A lone histidine sits among the arginines, glycines and small hydrophobic residues of a largely helical binding site on a metal-sensing transcriptional repressor from Cyanophyceae. Facing it is a minibinder of 66 residues.

Target sequence: MNKSKELVENSLLSKNLPANPNHTHENEPAPHPHIHSEESLRSIINRLSRLEGHIRGIKTMVQESRPCPDVLVQIAAVRGALDRVARLILDEHLTECIGRAAQAGNIEVEIQELKAALDRFLP

Starting binder sequence: MTETERLEFYAAYAKLFALSDEFDEAVTAAAGDDDDDDDDGDGYWNYDVGMDAAWEYYEKHVLPRR

In silico complex, binder last:
């Protein structure tokens, strides 16, 4: 009980980020995606937390003068994990865009927002 | 392990973090598991432990498919 209440309002973090109640009223012309589901938000945050630890490990490897190829392998792993995070965020944005297009019928606007998000993710 | 096997393993290692949530979770839990269960409270990634866990996953789930 205590550990889930004190610091770890993490499962309540989605409540502290009431994306569902606010996403239609405040961000009307906003071009930013909301992470709507508690599951998606938790998954993304957990992955970013793992990435933080992984990057700290790489820093330690460099400080210990580990062989360059070993460090580069870990950097490649971090890039892969970060790509996974970006795909999850993009997937949530796509779902949001589809939902708005279905409600408002303004498909051209939502398609342009999706294209912009893809351009930022895809080089 | 041969040099060829090592190179194949390292290529798979990096790709698995992008492709497999199961791999990422297993390796990261092992790599950060040198203290209590405070998840990333330590913030330390133990490279040697993580590579051992990655090899176990690779040997179990990747090599049999070949």
């Amino acid at each position: 009980m205590n550990k889930s209440k004190e610091l770890v309002e993490n499962s309540l973090l989605s409540k502290n980020l009431p994306a569902n109640p606010n996403h239609t009223h405040e961000n009307e012309p906003a071009p930013h995606p909301h992470i709507h589901s508690e599951e998606s938000l938790r998954s993304i945050i957990n992955r970013l937390s793992r990435l933080e630890g992984h990057i700290r490990g790489i820093k330690t490897m460099v400080q210990e003068s580990r062989p360059c190829p070993d460090v580069l392998v870990q950097i490649a792993a971090v890039r892969g994990a970060l790509d996974r995070v970006a795909r999850l965020i993009l997937d949530e944005h796509l779902t949001e865009c589809i939902g708005r297009a279905a409600q408002a019928g303004n498909i051209e606007v939502e398609i342009q927002e999706l294209k912009a998000a893809l351009d930022r993710f895809l080089p | 392990m041969t040099e060829t096997e090592r190179l194949e393993f390292y290529a798979a290692y990096a790709k698995l973090f992008a492709l497999s949530d199961e791999f990422d979770e297993a390796v990261t839990a092992a790599a950060g598991d040198d203290d209590d269960d405070d998840d990333d409270g330590d913030g330390y990634w133990n490279y040697d432990v993580g590579m051992d866990a990655a090899w176990e996953y690779y040997e179990k789930h990747v090599l049999p498919r070949r």

All structures here are computed, and so is every verdict on whether a mutation strengthens, weakens or preserves binding. Mutations are always in the binder, and each mutant is compared with the parent, the best design up to that point.

At the outset, the binder's first helix lays Tyr10, Tyr13, Ala14, Phe17 and Ala18 along the target from Val73 to Ala81, with Phe17 also reaching that histidine, His54. The second helix offers acidic side chains to the target's arginines. A loop and the third helix cover the target's Gly53 to Arg66.

The mutant A14Y ranks lower than the parent. The binder's Ala14 rests against the target's Ala76, and with tyrosine there, no reliable binding arrangement emerges. A long, rigid ring may be hard to fit where the helices approach so closely.

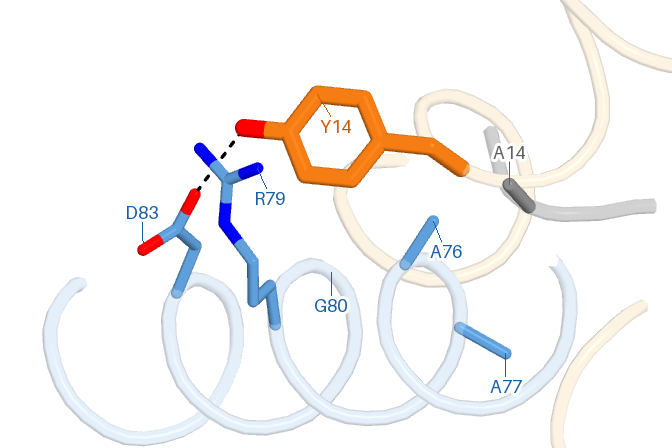
A14Y near the target's Ala76, Ala77 and Gly80, with the old side chain in gray, the new one in orange and target residues in blue. In every panel, a dashed line is a polar contact in that particular model; the text counts only contacts that most of the models share.

A18W is predicted to be tolerated, ranking about level with the parent, and is not adopted. The binder's Ala18 lies over the target's Gly80, which has no side chain to keep a neighbor away. The mutant's placement is uncertain, so how the tryptophan is accommodated is unknown.

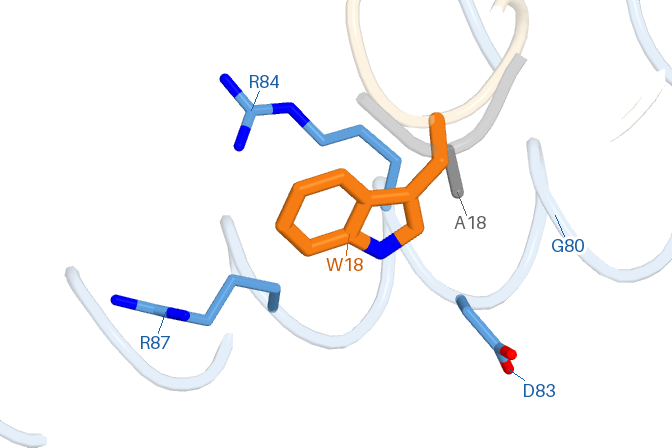
A18W beside the target's Gly80, Asp83, Arg84 and Arg87.

With Y13M, predicted affinity decreases. The binder's Tyr13 covers the target's Val73, Gln74 and Ala77 and hydrogen-bonds to Gln74. Methionine is hydrophobic but has neither ring nor hydroxyl. The mutant cannot be placed with confidence, and losing either feature could be responsible.

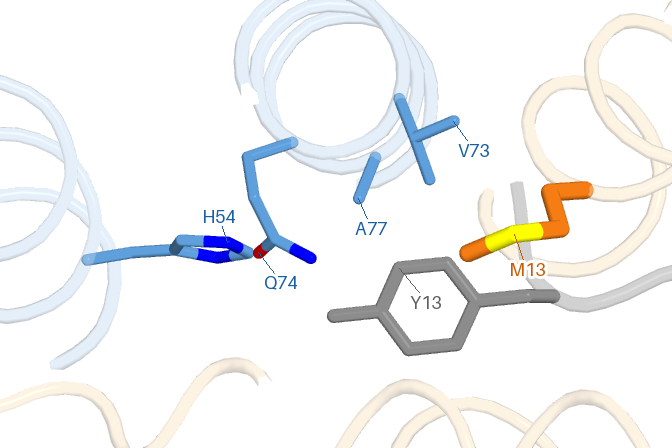
Y13M among the target's His54, Val73, Gln74 and Ala77.

D48L is predicted to impair binding. The binder's Asp48 forms a salt bridge with Arg66, in a target loop, and leucine cannot supply the negative charge. No dependable model of the complex results, but the lost pairing is a likely cause.

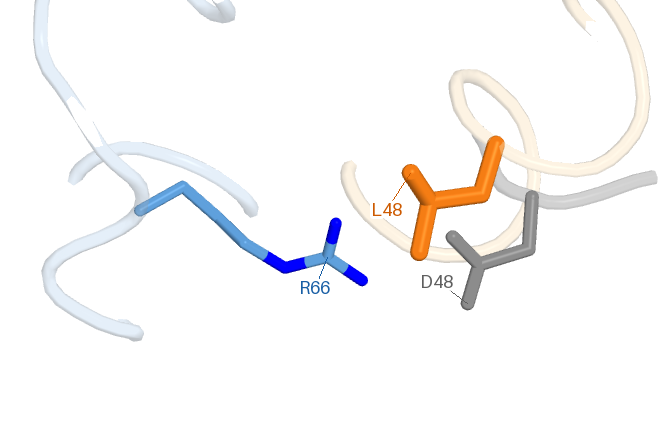
D48L next to the target's Arg66, with the mutant laid onto the parent's pose.

Together, D21M and Y44E score below the parent. The binder's Asp21 pairs with the target's Arg47 and Arg84, while its Tyr44 leans on the target's Thr60. One mutation removes a well-placed charge and the other an aromatic surface. With the new arrangement unresolved, either could explain the decline.

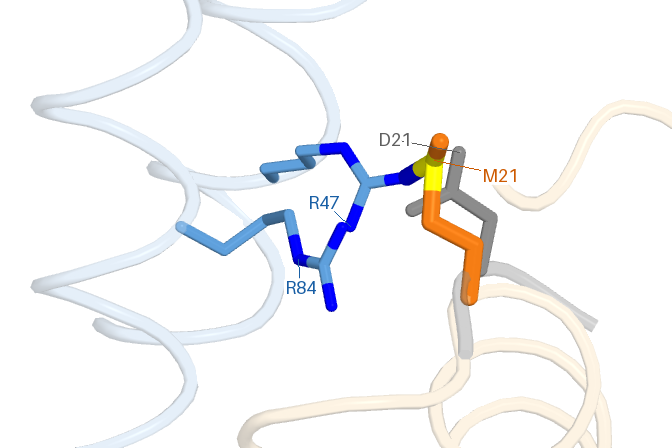
D21M with the target's Arg47 and Arg84.

The combination F17H, E25D and M51N is predicted to be damaging and yields no convincing complex. The binder's Phe17 nestles against the target's His54, Ala77 and Ala81, whereas its Glu25 and Met51 only graze the target's Arg50 and Gln74, respectively. Putting a smaller, more polar ring against the alanines is the natural suspect, though it is not tested alone.

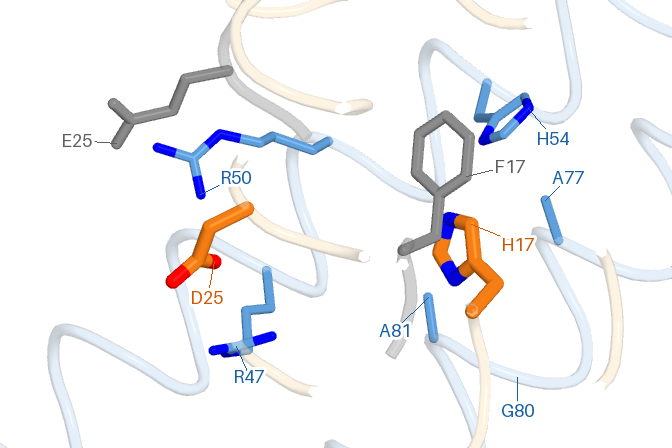
F17H and E25D near the target's Arg50, His54, Ala77 and Ala81.

A mutant carrying Y13E, D40Y and Y44S ranks lower, with its position on the target left in doubt. The binder's Asp40 has no lasting contact to lose, but both of the replaced tyrosines do. Glutamate at position 13 would also bring a charge to the target's Val73 and Ala77, which cannot compensate for it.

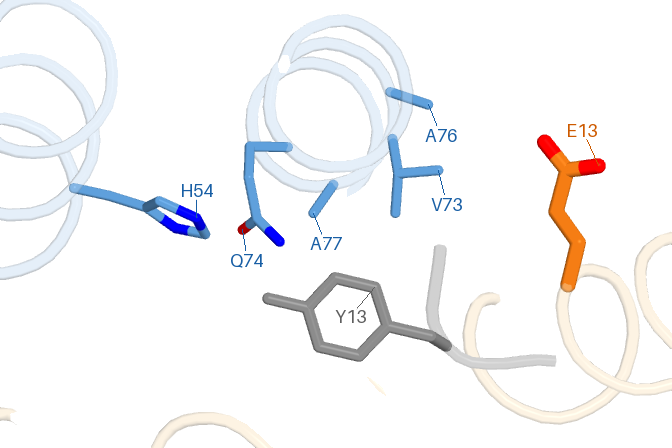
Y13E near the target's Val73, Gln74 and Ala77, with the mutant laid onto the parent's pose.

A14I is predicted to improve binding and becomes the parent. Like the alanine before it, the binder's Ile14 sits against the target's Ala76, but it offers more hydrophobic surface. Since tyrosine ranks lower here, the position seems to have room for a compact, branched side chain but not a long ring.

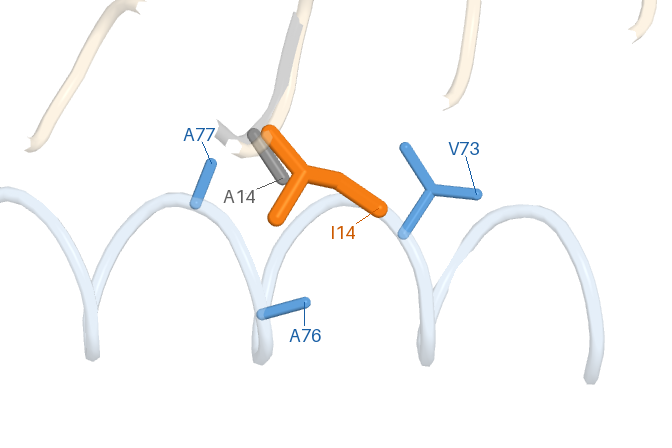
A14I against the target's Val73, Ala76 and Ala77.

When F17Y, L19E and Y57W are added, predicted affinity increases, and all are carried forward. The binder's Tyr17 keeps the ring against the target's His54 and Ala77, reaches Ala81, and adds a hydrogen bond to His54. The binder's Glu19 and Gly43 gain backbone-mediated hydrogen bonds to the target's Arg84 and Arg56, respectively, while its Trp57 stays out of the interface. The hydroxyl on Tyr17 is an appealing explanation, but the credit belongs to the group.

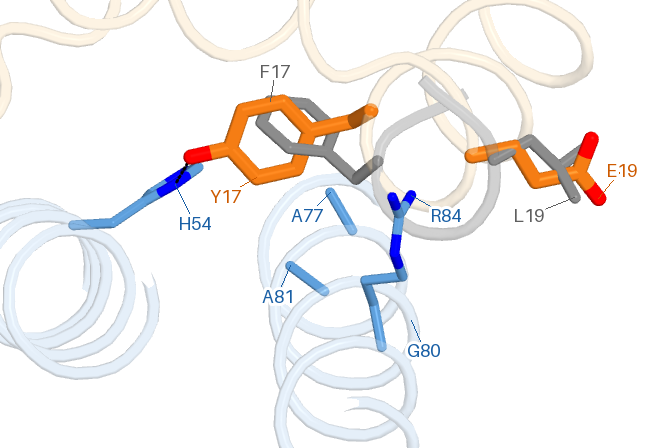
F17Y and L19E with the target's His54, Ala77, Ala81 and Arg84.

Y13R with G43D scores far below the parent, and no trustworthy arrangement is found. Arginine replaces the ring of the binder's Tyr13 with a positive charge, facing a target already rich in arginine. The binder's Gly43, which bonds to the target's Arg56, may also allow a loop shape that aspartate adopts less easily.

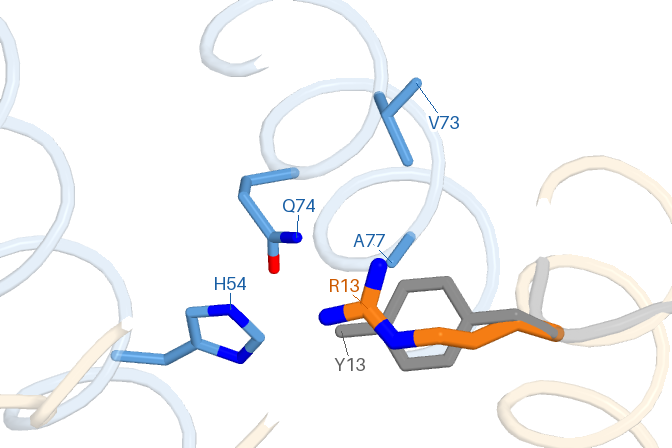
Y13R near the target's Val73, Gln74 and Ala77, with the mutant laid onto the parent's pose.

Predicted affinity decreases sharply with Y13E, D21N, G43L and Y47M. The binder gives up its Tyr13 ring, the Asp21 charge that pairs with the target's Arg47, and the flexibility of Gly43. Its Tyr47, which lies against the target's Met61, Asp70 and Gln74, changes as well. Without a reliable complex, the blame cannot be divided.

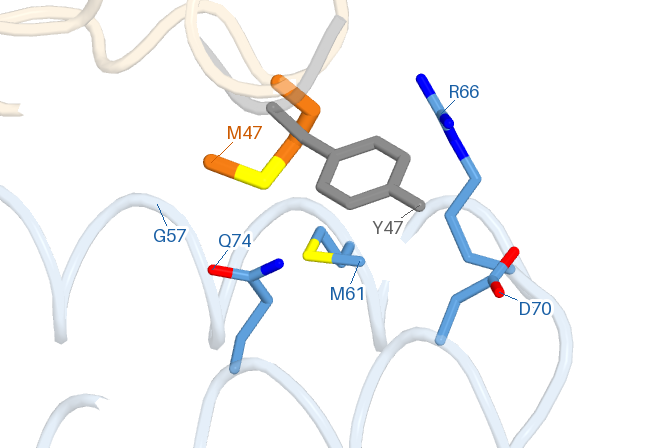
Y47M near the target's Met61, Asp70 and Gln74, with the mutant laid onto the parent's pose.

The set D24E, Y44Q, Y47M and G50M ranks higher and is adopted. The binder's longer Glu24 keeps the salt bridge to the target's Arg50 and also reaches Arg47. The binder's flexible Met47 leaves the target's Asp70, retains Met61 and Gln74, and extends to His54 and Gly57, so Y47M is not harmful in every setting.

The binder's Met50 brushes the target's His54, and its Gln44 makes no persistent contact. Its Trp45 shifts from the target's Gln74 toward Arg50 and Gly53, and its Gly43 loses the hydrogen bond. Better coverage around His54 may contribute, although no mutation is isolated.

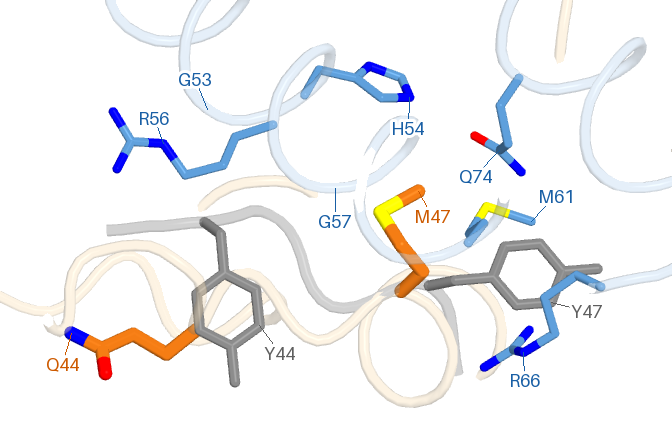
Y47M and Y44Q with the target's His54, Arg56, Gly57, Met61 and Gln74.

D21W, W45L and M50N together are predicted to be very damaging. The binder's Trp21 still touches the target's Arg47 and Arg84 but cannot form salt bridges. Its Leu45 keeps contact with the target's His54 and bonds backbone to backbone with Gly53, yet loses Arg50, while its Asn50 leaves His54. The whole binder shifts, and new contacts from its Gln44 to the target's Arg56 and Thr60 evidently do not make up the difference.

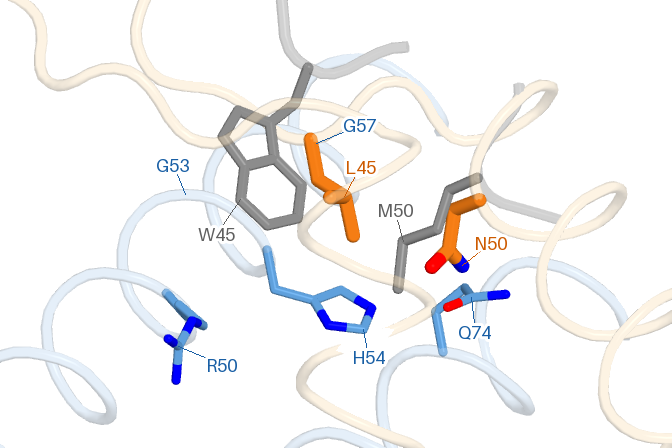
W45L and M50N near the target's Arg50, Gly53, His54 and Gln74.

A26I, D52E and R65N are jointly predicted to be advantageous, giving a new parent. None of these binder positions touches the target consistently, before or after, so the contacts do not explain the gain. An effect on the binder's own fold or charge is possible.

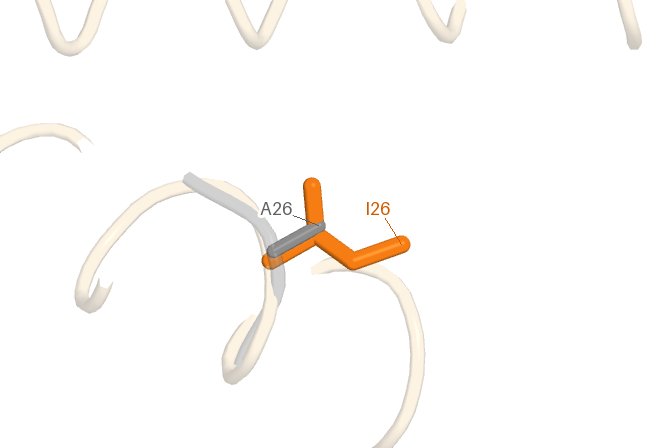
A26I, with no target residue close enough to be drawn.

A18V scores below the parent. The binder's Val18 stays on the target's Gly80 and even adds a backbone-mediated hydrogen bond to Arg84, so the contacts offer no clear reason. Size alone is a poor explanation, because tryptophan is tolerated in the starting design. Valine's branching close to the backbone may suit this helix less well.

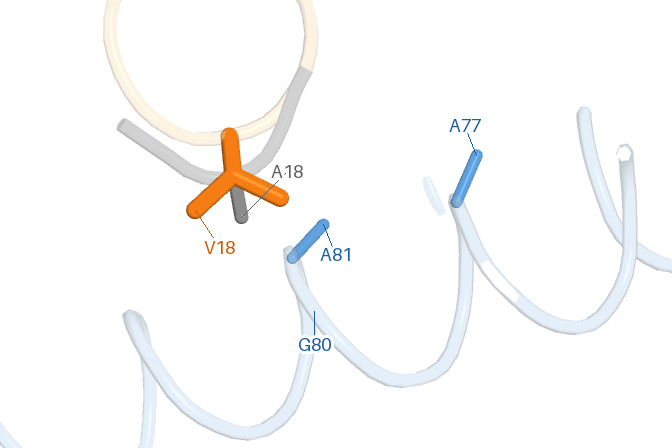
A18V facing the target's Ala77, Gly80 and Ala81.

Combining R6V, D48S, M50V and M51F gives a mutant that ranks much lower. The binder's Phe51 gains contact with the target's Met61, Asp70 and Gln74, but its Ser48 cannot form the salt bridge to Arg66, its Val50 falls short of His54, and its Val6 loses a faint contact with Asp70. The binder's Asp21 also parts from the target's Arg47. The lost charge pairs plausibly outweigh the added packing, in keeping with D48L.

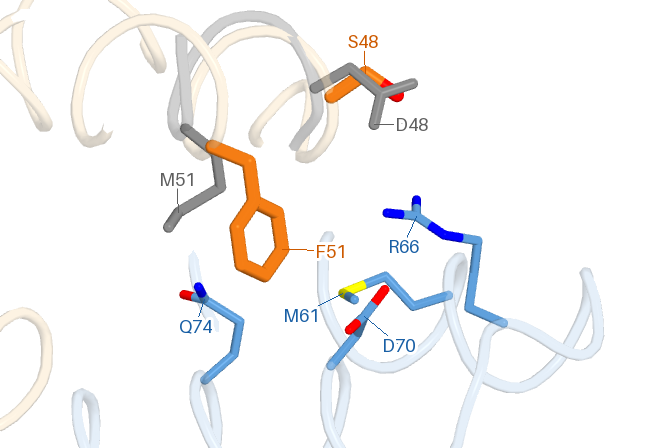
M51F and D48S with the target's Met61, Arg66, Asp70 and Gln74.

D42G with W45F is predicted to improve binding, and both are kept. The binder's position 42 only skims the target's Arg56 either way. Its Phe45 gives up the target's Gly57 but holds Arg50, Gly53 and His54, adding a hydrogen bond between its own backbone and that of Gly53.

The binder's Gln44 now meets the target's Arg56 and hydrogen-bonds to Thr60, while its Glu24 loses Arg47. The smaller ring and added glycine may help the loop settle. However, the same new hydrogen bonds appear in much lower-ranking mutants, so they are not sufficient by themselves.

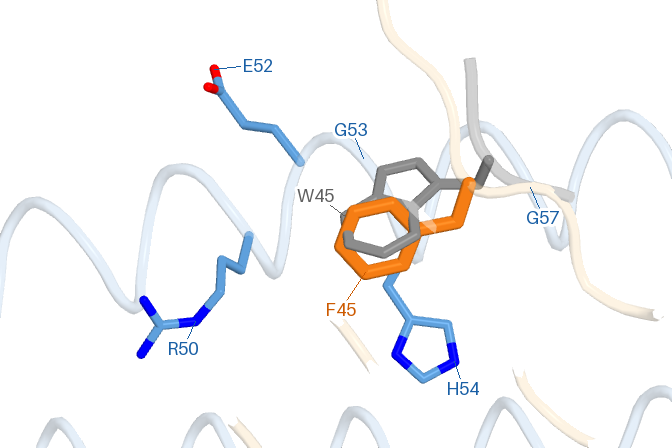
W45F against the target's Arg50, Gly53, His54 and Gly57.

This last mutant is the best design overall. It ranks far above the start, and its interface is predicted with confidence.

Final binder sequence: MTETERLEFYAAYIKLYAESDEFEEIVTAAAGDDDDDDDDGGGQFNMDVMMEAAWEWYEKHVLPNR

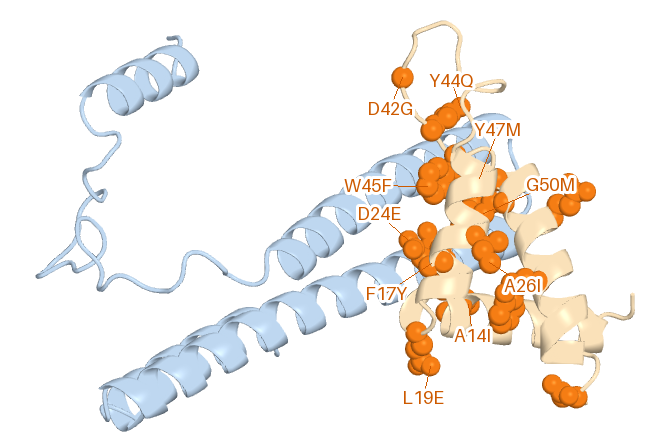
The final complex, with the target in pale blue, the binder in pale orange and side chains that differ from the start as orange spheres.

For this target, the predictions favor close packing over its small residues, with hydrogen bonds to nearby polar groups. On the binder's first helix, that means Tyr10 at the target's Asp70 and Val73, Tyr13 at Gln74 and Ala77, a branched Ile14 at Val73 and Ala76, and Ala18 over Gly80. Around the target's His54, they favor a hydrogen-bonding tyrosine at binder position 17, an aromatic ring at 45 and methionines at 47 and 50, though these choices are tested only in combinations.

The target's arginines call for acidic partners: the binder's Asp21 for Arg47 and Arg84, Glu24 for Arg50, and Asp48 for Arg66. The binder's Gln44 supplies a polar partner for the target's Thr60. The predictions argue against replacing the binder's Tyr13, removing the charge at 21 or 48, or placing tyrosine at 14 or valine at 18, since every mutant that does so ranks lower than its parent.